The target is a DUF3127 domain-containing protein from Bacteroidales.

Target sequence: MEIKGKIIAVLPVRDGIGKTSGNEWKSREFVLETEESRPQSVCLQLMNANIDRYAVETGMTVHVKFDISARQWDNRWFNTLTAWEVTVIKDKEDVQS

Starting antibody Fv: VH: QVQLQQSGADLVRPGASVKLSCTASGFTVANVFLHWVKQRPEQGLEWIGRILAKEGLIKYAPKFQDKATLTADTSSNTAYLQLSSLTSEDTAVYYCGRDSMFESWGQGTTLTVSS VL: DIVMTQSQKLMSTSVGDRVSITCKASQIVRRNVAWYQQKPGQSPKPLIYLASSRFTGVPDRFTGSGSGTDFTLTINNVQSDDLADYFCLQYYSKPSTFGAGTKLELK

Every structure and change in binding described here is a computational prediction rather than a measurement.

## Mutant 1

Problem: With each chain numbered sequentially, what does heavy-chain S100P in CDR-H3 do to the starting design, our first template?

Solution: It gives a predicted loss. S100 only grazes target E57 and T58, and the mutant has no reliable modelled pose. Proline restricts the backbone and removes its amide hydrogen, so it may distort the loop. The template stays.

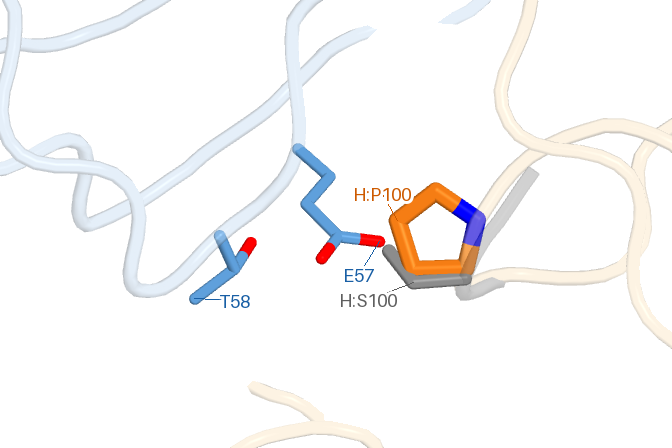
Heavy-chain S100P beside target E57 and T58, with the old side chain gray, the new one orange and target residues blue. In every panel, a dashed line is a polar contact in that particular model; only those that persist from model to model count as bonds in the text.

## Mutant 2

Problem: How do heavy-chain F33L (CDR-H1), L57Q (CDR-H2) and R98Y (CDR-H3) fare together?

Solution: The predicted loss is large, and all are dropped. In the template, heavy-chain F33 rests against target A55, V56, E57 and M60, while heavy-chain L57 meets target V88 and D94. Disturbing this packing may outweigh any relief from removing the charge of heavy-chain R98 near target R28. The mutant cannot be placed confidently, and no single edit can be blamed.

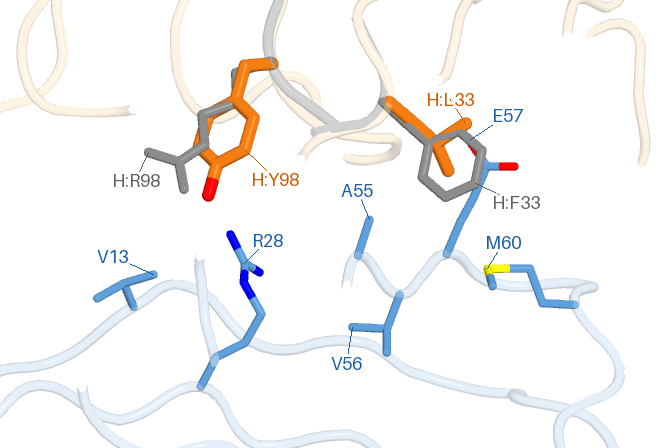
Heavy-chain F33L and R98Y overlaid on the template's pose, with target R28, A55, V56, E57 and M60.

## Mutant 3

Problem: What follows from heavy-chain N31G (CDR-H1) and E55K (CDR-H2) with light-chain Y92W (CDR-L3)?

Solution: A predicted gain makes this the template. Light-chain Y92 has no lasting contact, whereas the larger tryptophan reaches target I8 and T58. Heavy-chain G31 gives up a hydrogen bond to the backbone of target D52, and heavy-chain K55 only skims target R53. Elsewhere, contacts come and go, with heavy-chain E103 gaining target P12 and V13. The tryptophan's packing is a plausible contributor, though it is not tested alone.

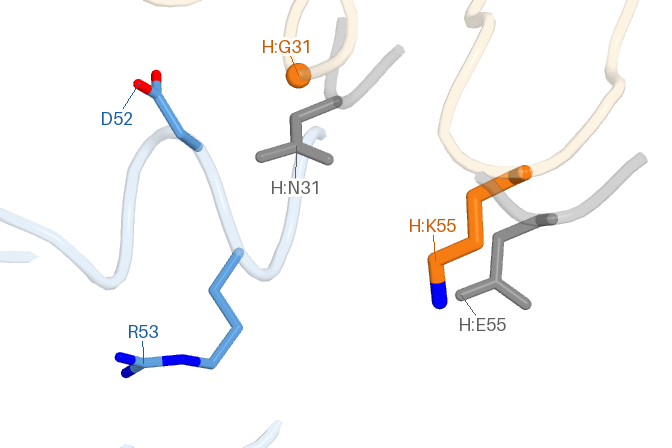
Heavy-chain N31G and E55K with target D52 and R53.

## Mutant 4

Problem: What happens with heavy-chain G31A and L57Y plus light-chain W92F?

Solution: They bring a predicted loss and are discarded. Heavy-chain A31 adds packing against target D52, and heavy-chain Y57 meets target D94 as leucine does. Light-chain F92, however, loses target I8 and scarcely reaches T58. This suggests that the patch suits the larger indole ring, although the other edits may share responsibility.

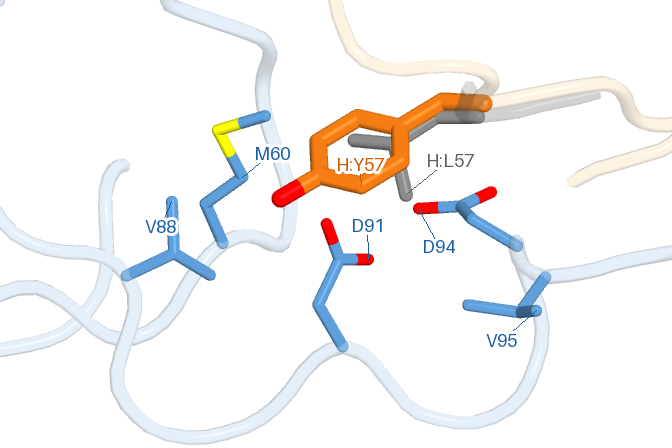
Heavy-chain L57Y with target M60, V88, D91, D94 and V95.

## Mutant 5

Problem: Heavy-chain V32F in CDR-H1 joins D99G and S100N in CDR-H3. What is the net effect?

Solution: Predicted binding is about level, so the template stands. Heavy-chain F32 now lies against target I51 and D52, and heavy-chain N100 against target E57. In exchange, glycine forfeits the salt bridge to target R28, and heavy-chain E103 lets go of target P12 and V13. The new contacts may offset the lost ones.

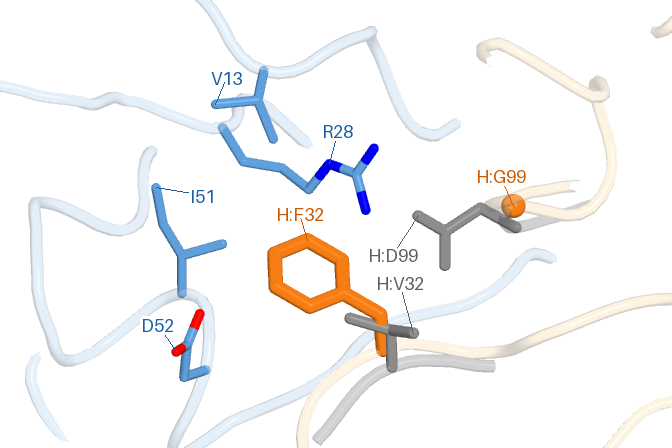
Heavy-chain V32F and D99G with target V13, R28, I51 and D52.

## Mutant 6

Problem: What comes of swapping a ring for a small polar group with light-chain F55S in CDR-L2?

Solution: The prediction hardly moves, and F55 is retained. The ring touches target P12, while serine makes no persistent contact. Light-chain Y49 and heavy-chain M101 also cover that proline, which may make this ring dispensable.

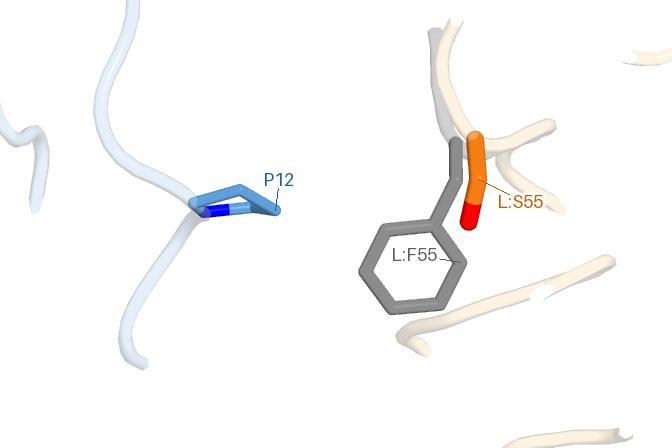
Light-chain F55S beside target P12.

## Mutant 7

Problem: How does the template respond to heavy-chain G56H (CDR-H2) and S100K with light-chain Y49N (framework)?

Solution: It suffers a large predicted loss, so none is kept. In the template, heavy-chain G56 shares a backbone hydrogen bond with target S97, heavy-chain S100 grazes target E57, and light-chain Y49 covers target P12. Lysine might seem a natural partner for that glutamate, but no dependable pose emerges to show a pairing or identify the harmful edit.

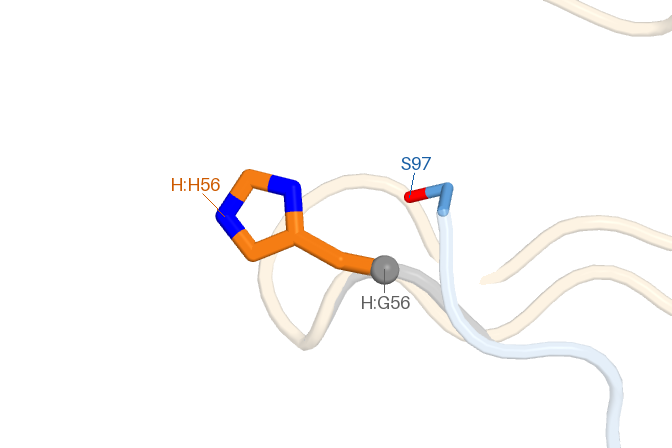
Heavy-chain G56H overlaid on the template's pose, beside target S97.

## Mutant 8

Problem: What does heavy-chain D99Y do by itself?

Solution: The result is a predicted loss, and aspartate stays. Tyrosine leans on target R28 but cannot form aspartate's salt bridge, and heavy-chain E103 again loses target P12 and V13. Charge pairing seems preferable here. Glycine also removes the bridge in mutant 5, where the accompanying edits may compensate.

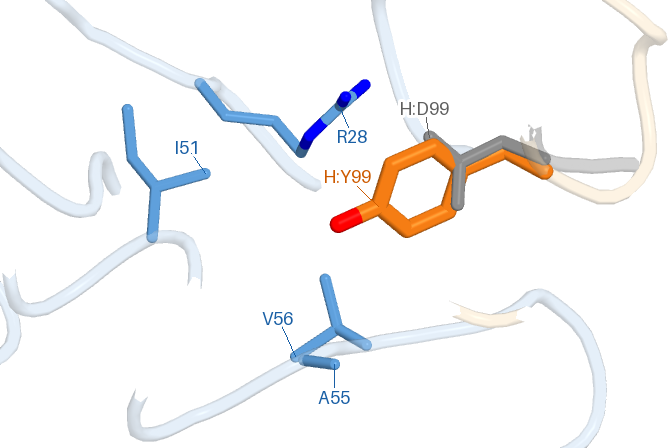
Heavy-chain D99Y with target R28, I51, A55 and V56.

## Mutant 9

Problem: Where do heavy-chain G26A (CDR-H1) and S100H with light-chain R30G (CDR-L1) lead?

Solution: They lead to a large predicted loss, leaving the template unchanged. Histidine fits against target V10, E57 and T58 and hydrogen-bonds to T58. Yet heavy-chain A26 loses a backbone hydrogen bond to target K26, and light-chain G30 loses the salt bridge to target E33. Those losses may dominate, or histidine may strain the loop despite its added contacts.

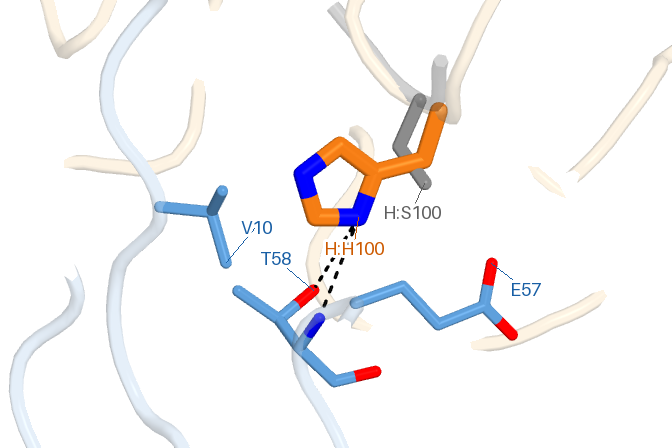
Heavy-chain S100H with target V10, E57 and T58.

## Mutant 10

Problem: What is the effect of a smaller side chain in CDR-L3, through light-chain Y91T?

Solution: This edit yields a predicted gain and enters the template. Both tyrosine and threonine merely brush target T58, so the contacts do not explain the improvement.

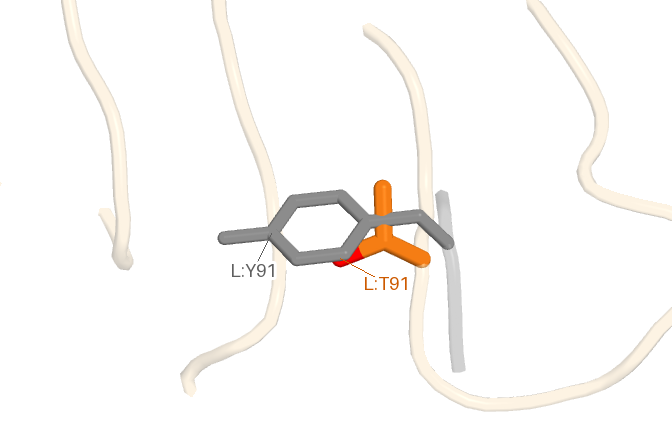
Light-chain Y91T, with no target residue near enough to draw.

## Mutant 11

Problem: How does heavy-chain M101T in CDR-H3 compare with the template?

Solution: The two are about even in predicted binding, and methionine remains. Its long, flexible side chain spans target V10, L11 and P12, whereas the short threonine reaches only P12. In this template, the extra reach appears to matter little.

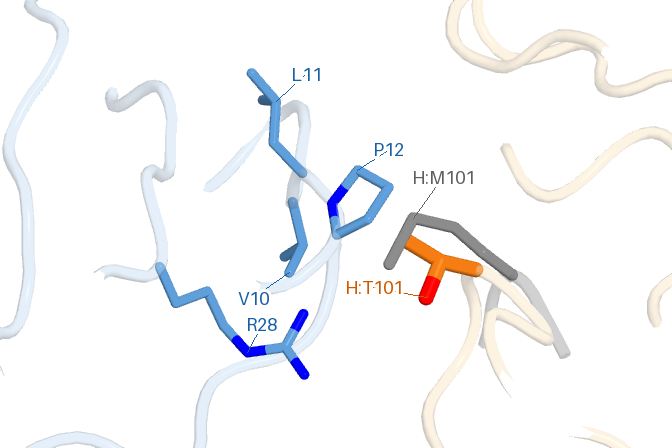
Heavy-chain M101T with target V10, L11, P12 and R28.

## Mutant 12

Problem: Heavy-chain E103D shortens a CDR-H3 side chain while keeping its charge. What results?

Solution: A predicted gain results, and the edit is carried forward. Glutamate touches target P12, hydrogen-bonds to the backbone of V13 and forms a salt bridge with R28, while aspartate hardly reaches R28. However, heavy-chain R98 no longer sits close to target R28. Less repulsion between these arginines may outweigh the lost contacts.

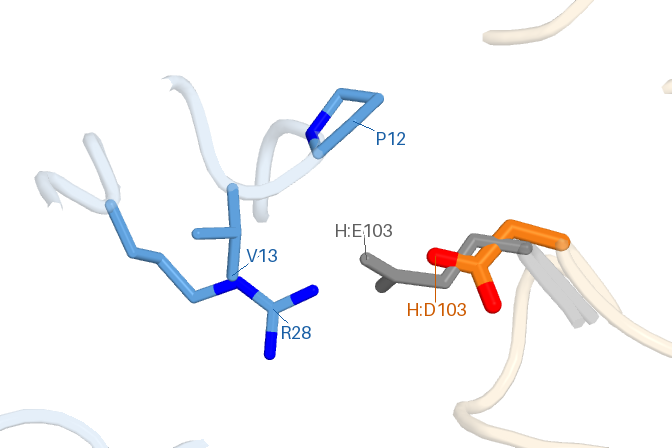
Heavy-chain E103D with target P12, V13 and R28.

## Mutant 13

Problem: What does heavy-chain M101T do now that the template carries D103?

Solution: This time it causes a predicted loss and is set aside. Methionine lies against target L11 and P12, but threonine only skims V10. With heavy-chain position 103 no longer touching target P12, the loop may depend more on methionine. An edit's effect can change with its neighbours.

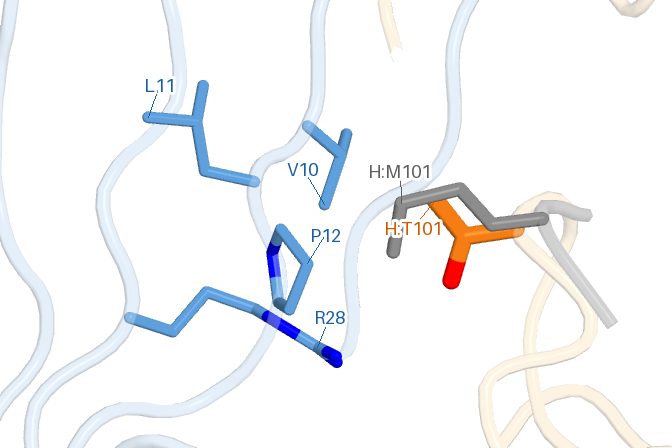
Heavy-chain M101T beside target V10, L11, P12 and R28.

## Mutant 14

Problem: What should we expect from heavy-chain G31L and K59H (CDR-H2) with light-chain Y49F?

Solution: The combination shows a predicted loss, so the template holds. Heavy-chain L31 gains packing against target D52, and light-chain F49 still covers target P12. Heavy-chain H59 trades lysine's salt bridge with target E93 for a hydrogen bond to its backbone. That trade may be costly, as may enlarging heavy-chain G31, but neither is isolated.

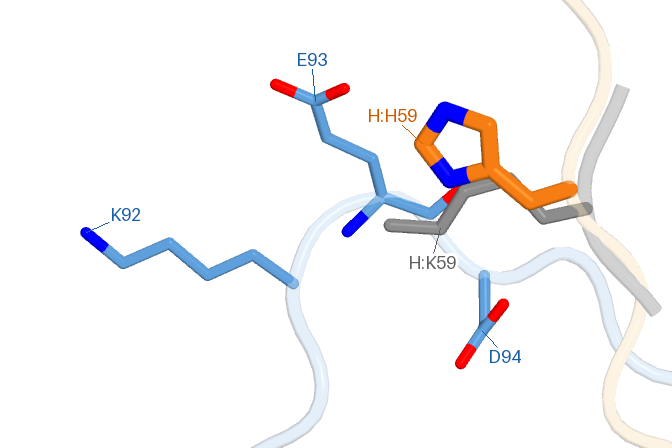
Heavy-chain K59H with target K92, E93 and D94.

## Mutant 15

Problem: How does one hydrophobic residue do in place of another, in heavy-chain L57M?

Solution: Predicted binding is essentially unchanged, and leucine is kept. Methionine preserves the contact with target D94 and adds target M60, without evident benefit. Either flexible nonpolar side chain seems to fit.

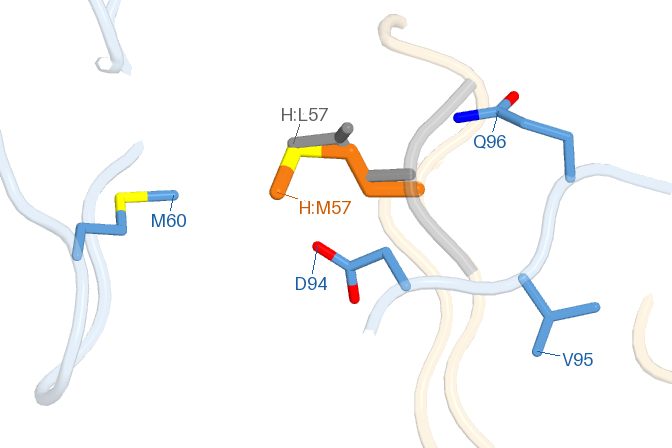
Heavy-chain L57M with target M60, D94, V95 and Q96.

## Mutant 16

Problem: What do heavy-chain L34M (CDR-H1) and K54N (CDR-H2) do alongside light-chain S96L (CDR-L3)?

Solution: They produce a predicted gain and join the template. Heavy-chain K54 only brushes target D52 and R53, whereas asparagine hydrogen-bonds to the backbone of D52 and removes a positive charge near R53. The other two positions have no stable target contact before or after, but could act through internal packing, so the credit is uncertain. Some packing against target L11 and E93 is lost.

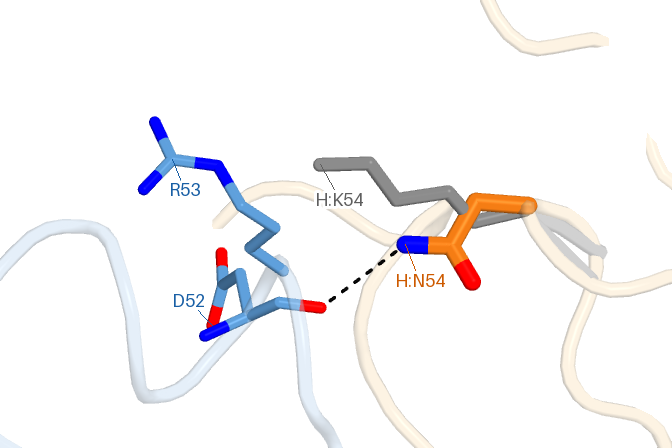
Heavy-chain K54N with target D52 and R53.

## The resulting design

Mutant 16 is the best overall, with a large predicted gain over the start and a confidently modelled interface. It carries heavy-chain N31G, L34M, K54N, E55K and E103D, and light-chain Y91T, Y92W and S96L.

Final sequence: VH: QVQLQQSGADLVRPGASVKLSCTASGFTVAGVFMHWVKQRPEQGLEWIGRILANKGLIKYAPKFQDKATLTADTSSNTAYLQLSSLTSEDTAVYYCGRDSMFDSWGQGTTLTVSS VL: DIVMTQSQKLMSTSVGDRVSITCKASQIVRRNVAWYQQKPGQSPKPLIYLASSRFTGVPDRFTGSGSGTDFTLTINNVQSDDLADYFCLQTWSKPLTFGAGTKLELK

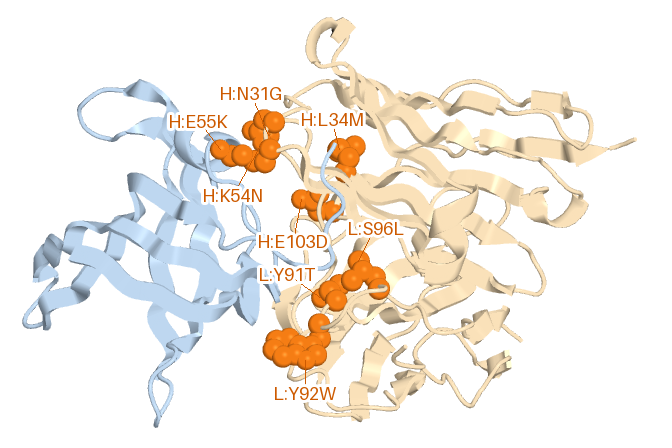
The final complex, with the target pale blue, the binder pale orange and side chains changed from the start as orange spheres.

## What this target wants

The predictions favor aromatic and nonpolar side chains on several patches. Heavy-chain F33 covers target A55, V56, E57 and M60, and light-chain W92 covers target I8 and T58. Light-chain L50 meets target A9 and L11, while light-chain Y49 and heavy-chain M101 share target P12.

They also favor complementary charges: heavy-chain D99 with target R28, light-chain R30 with target E33, and heavy-chain R50 and light-chain K94 with target E57. Heavy-chain N54 and I58 and light-chain N32 add hydrogen bonds to the target's backbone. The only predicted gains traced to single edits come from smaller side chains, light-chain T91 and heavy-chain D103.

In the heavy chain, the predictions argue against proline at 100, tyrosine at 99, and threonine at 101 once D103 is present. More tentatively, they discourage lysine or histidine at heavy-chain 100 and positive charge close to target R28.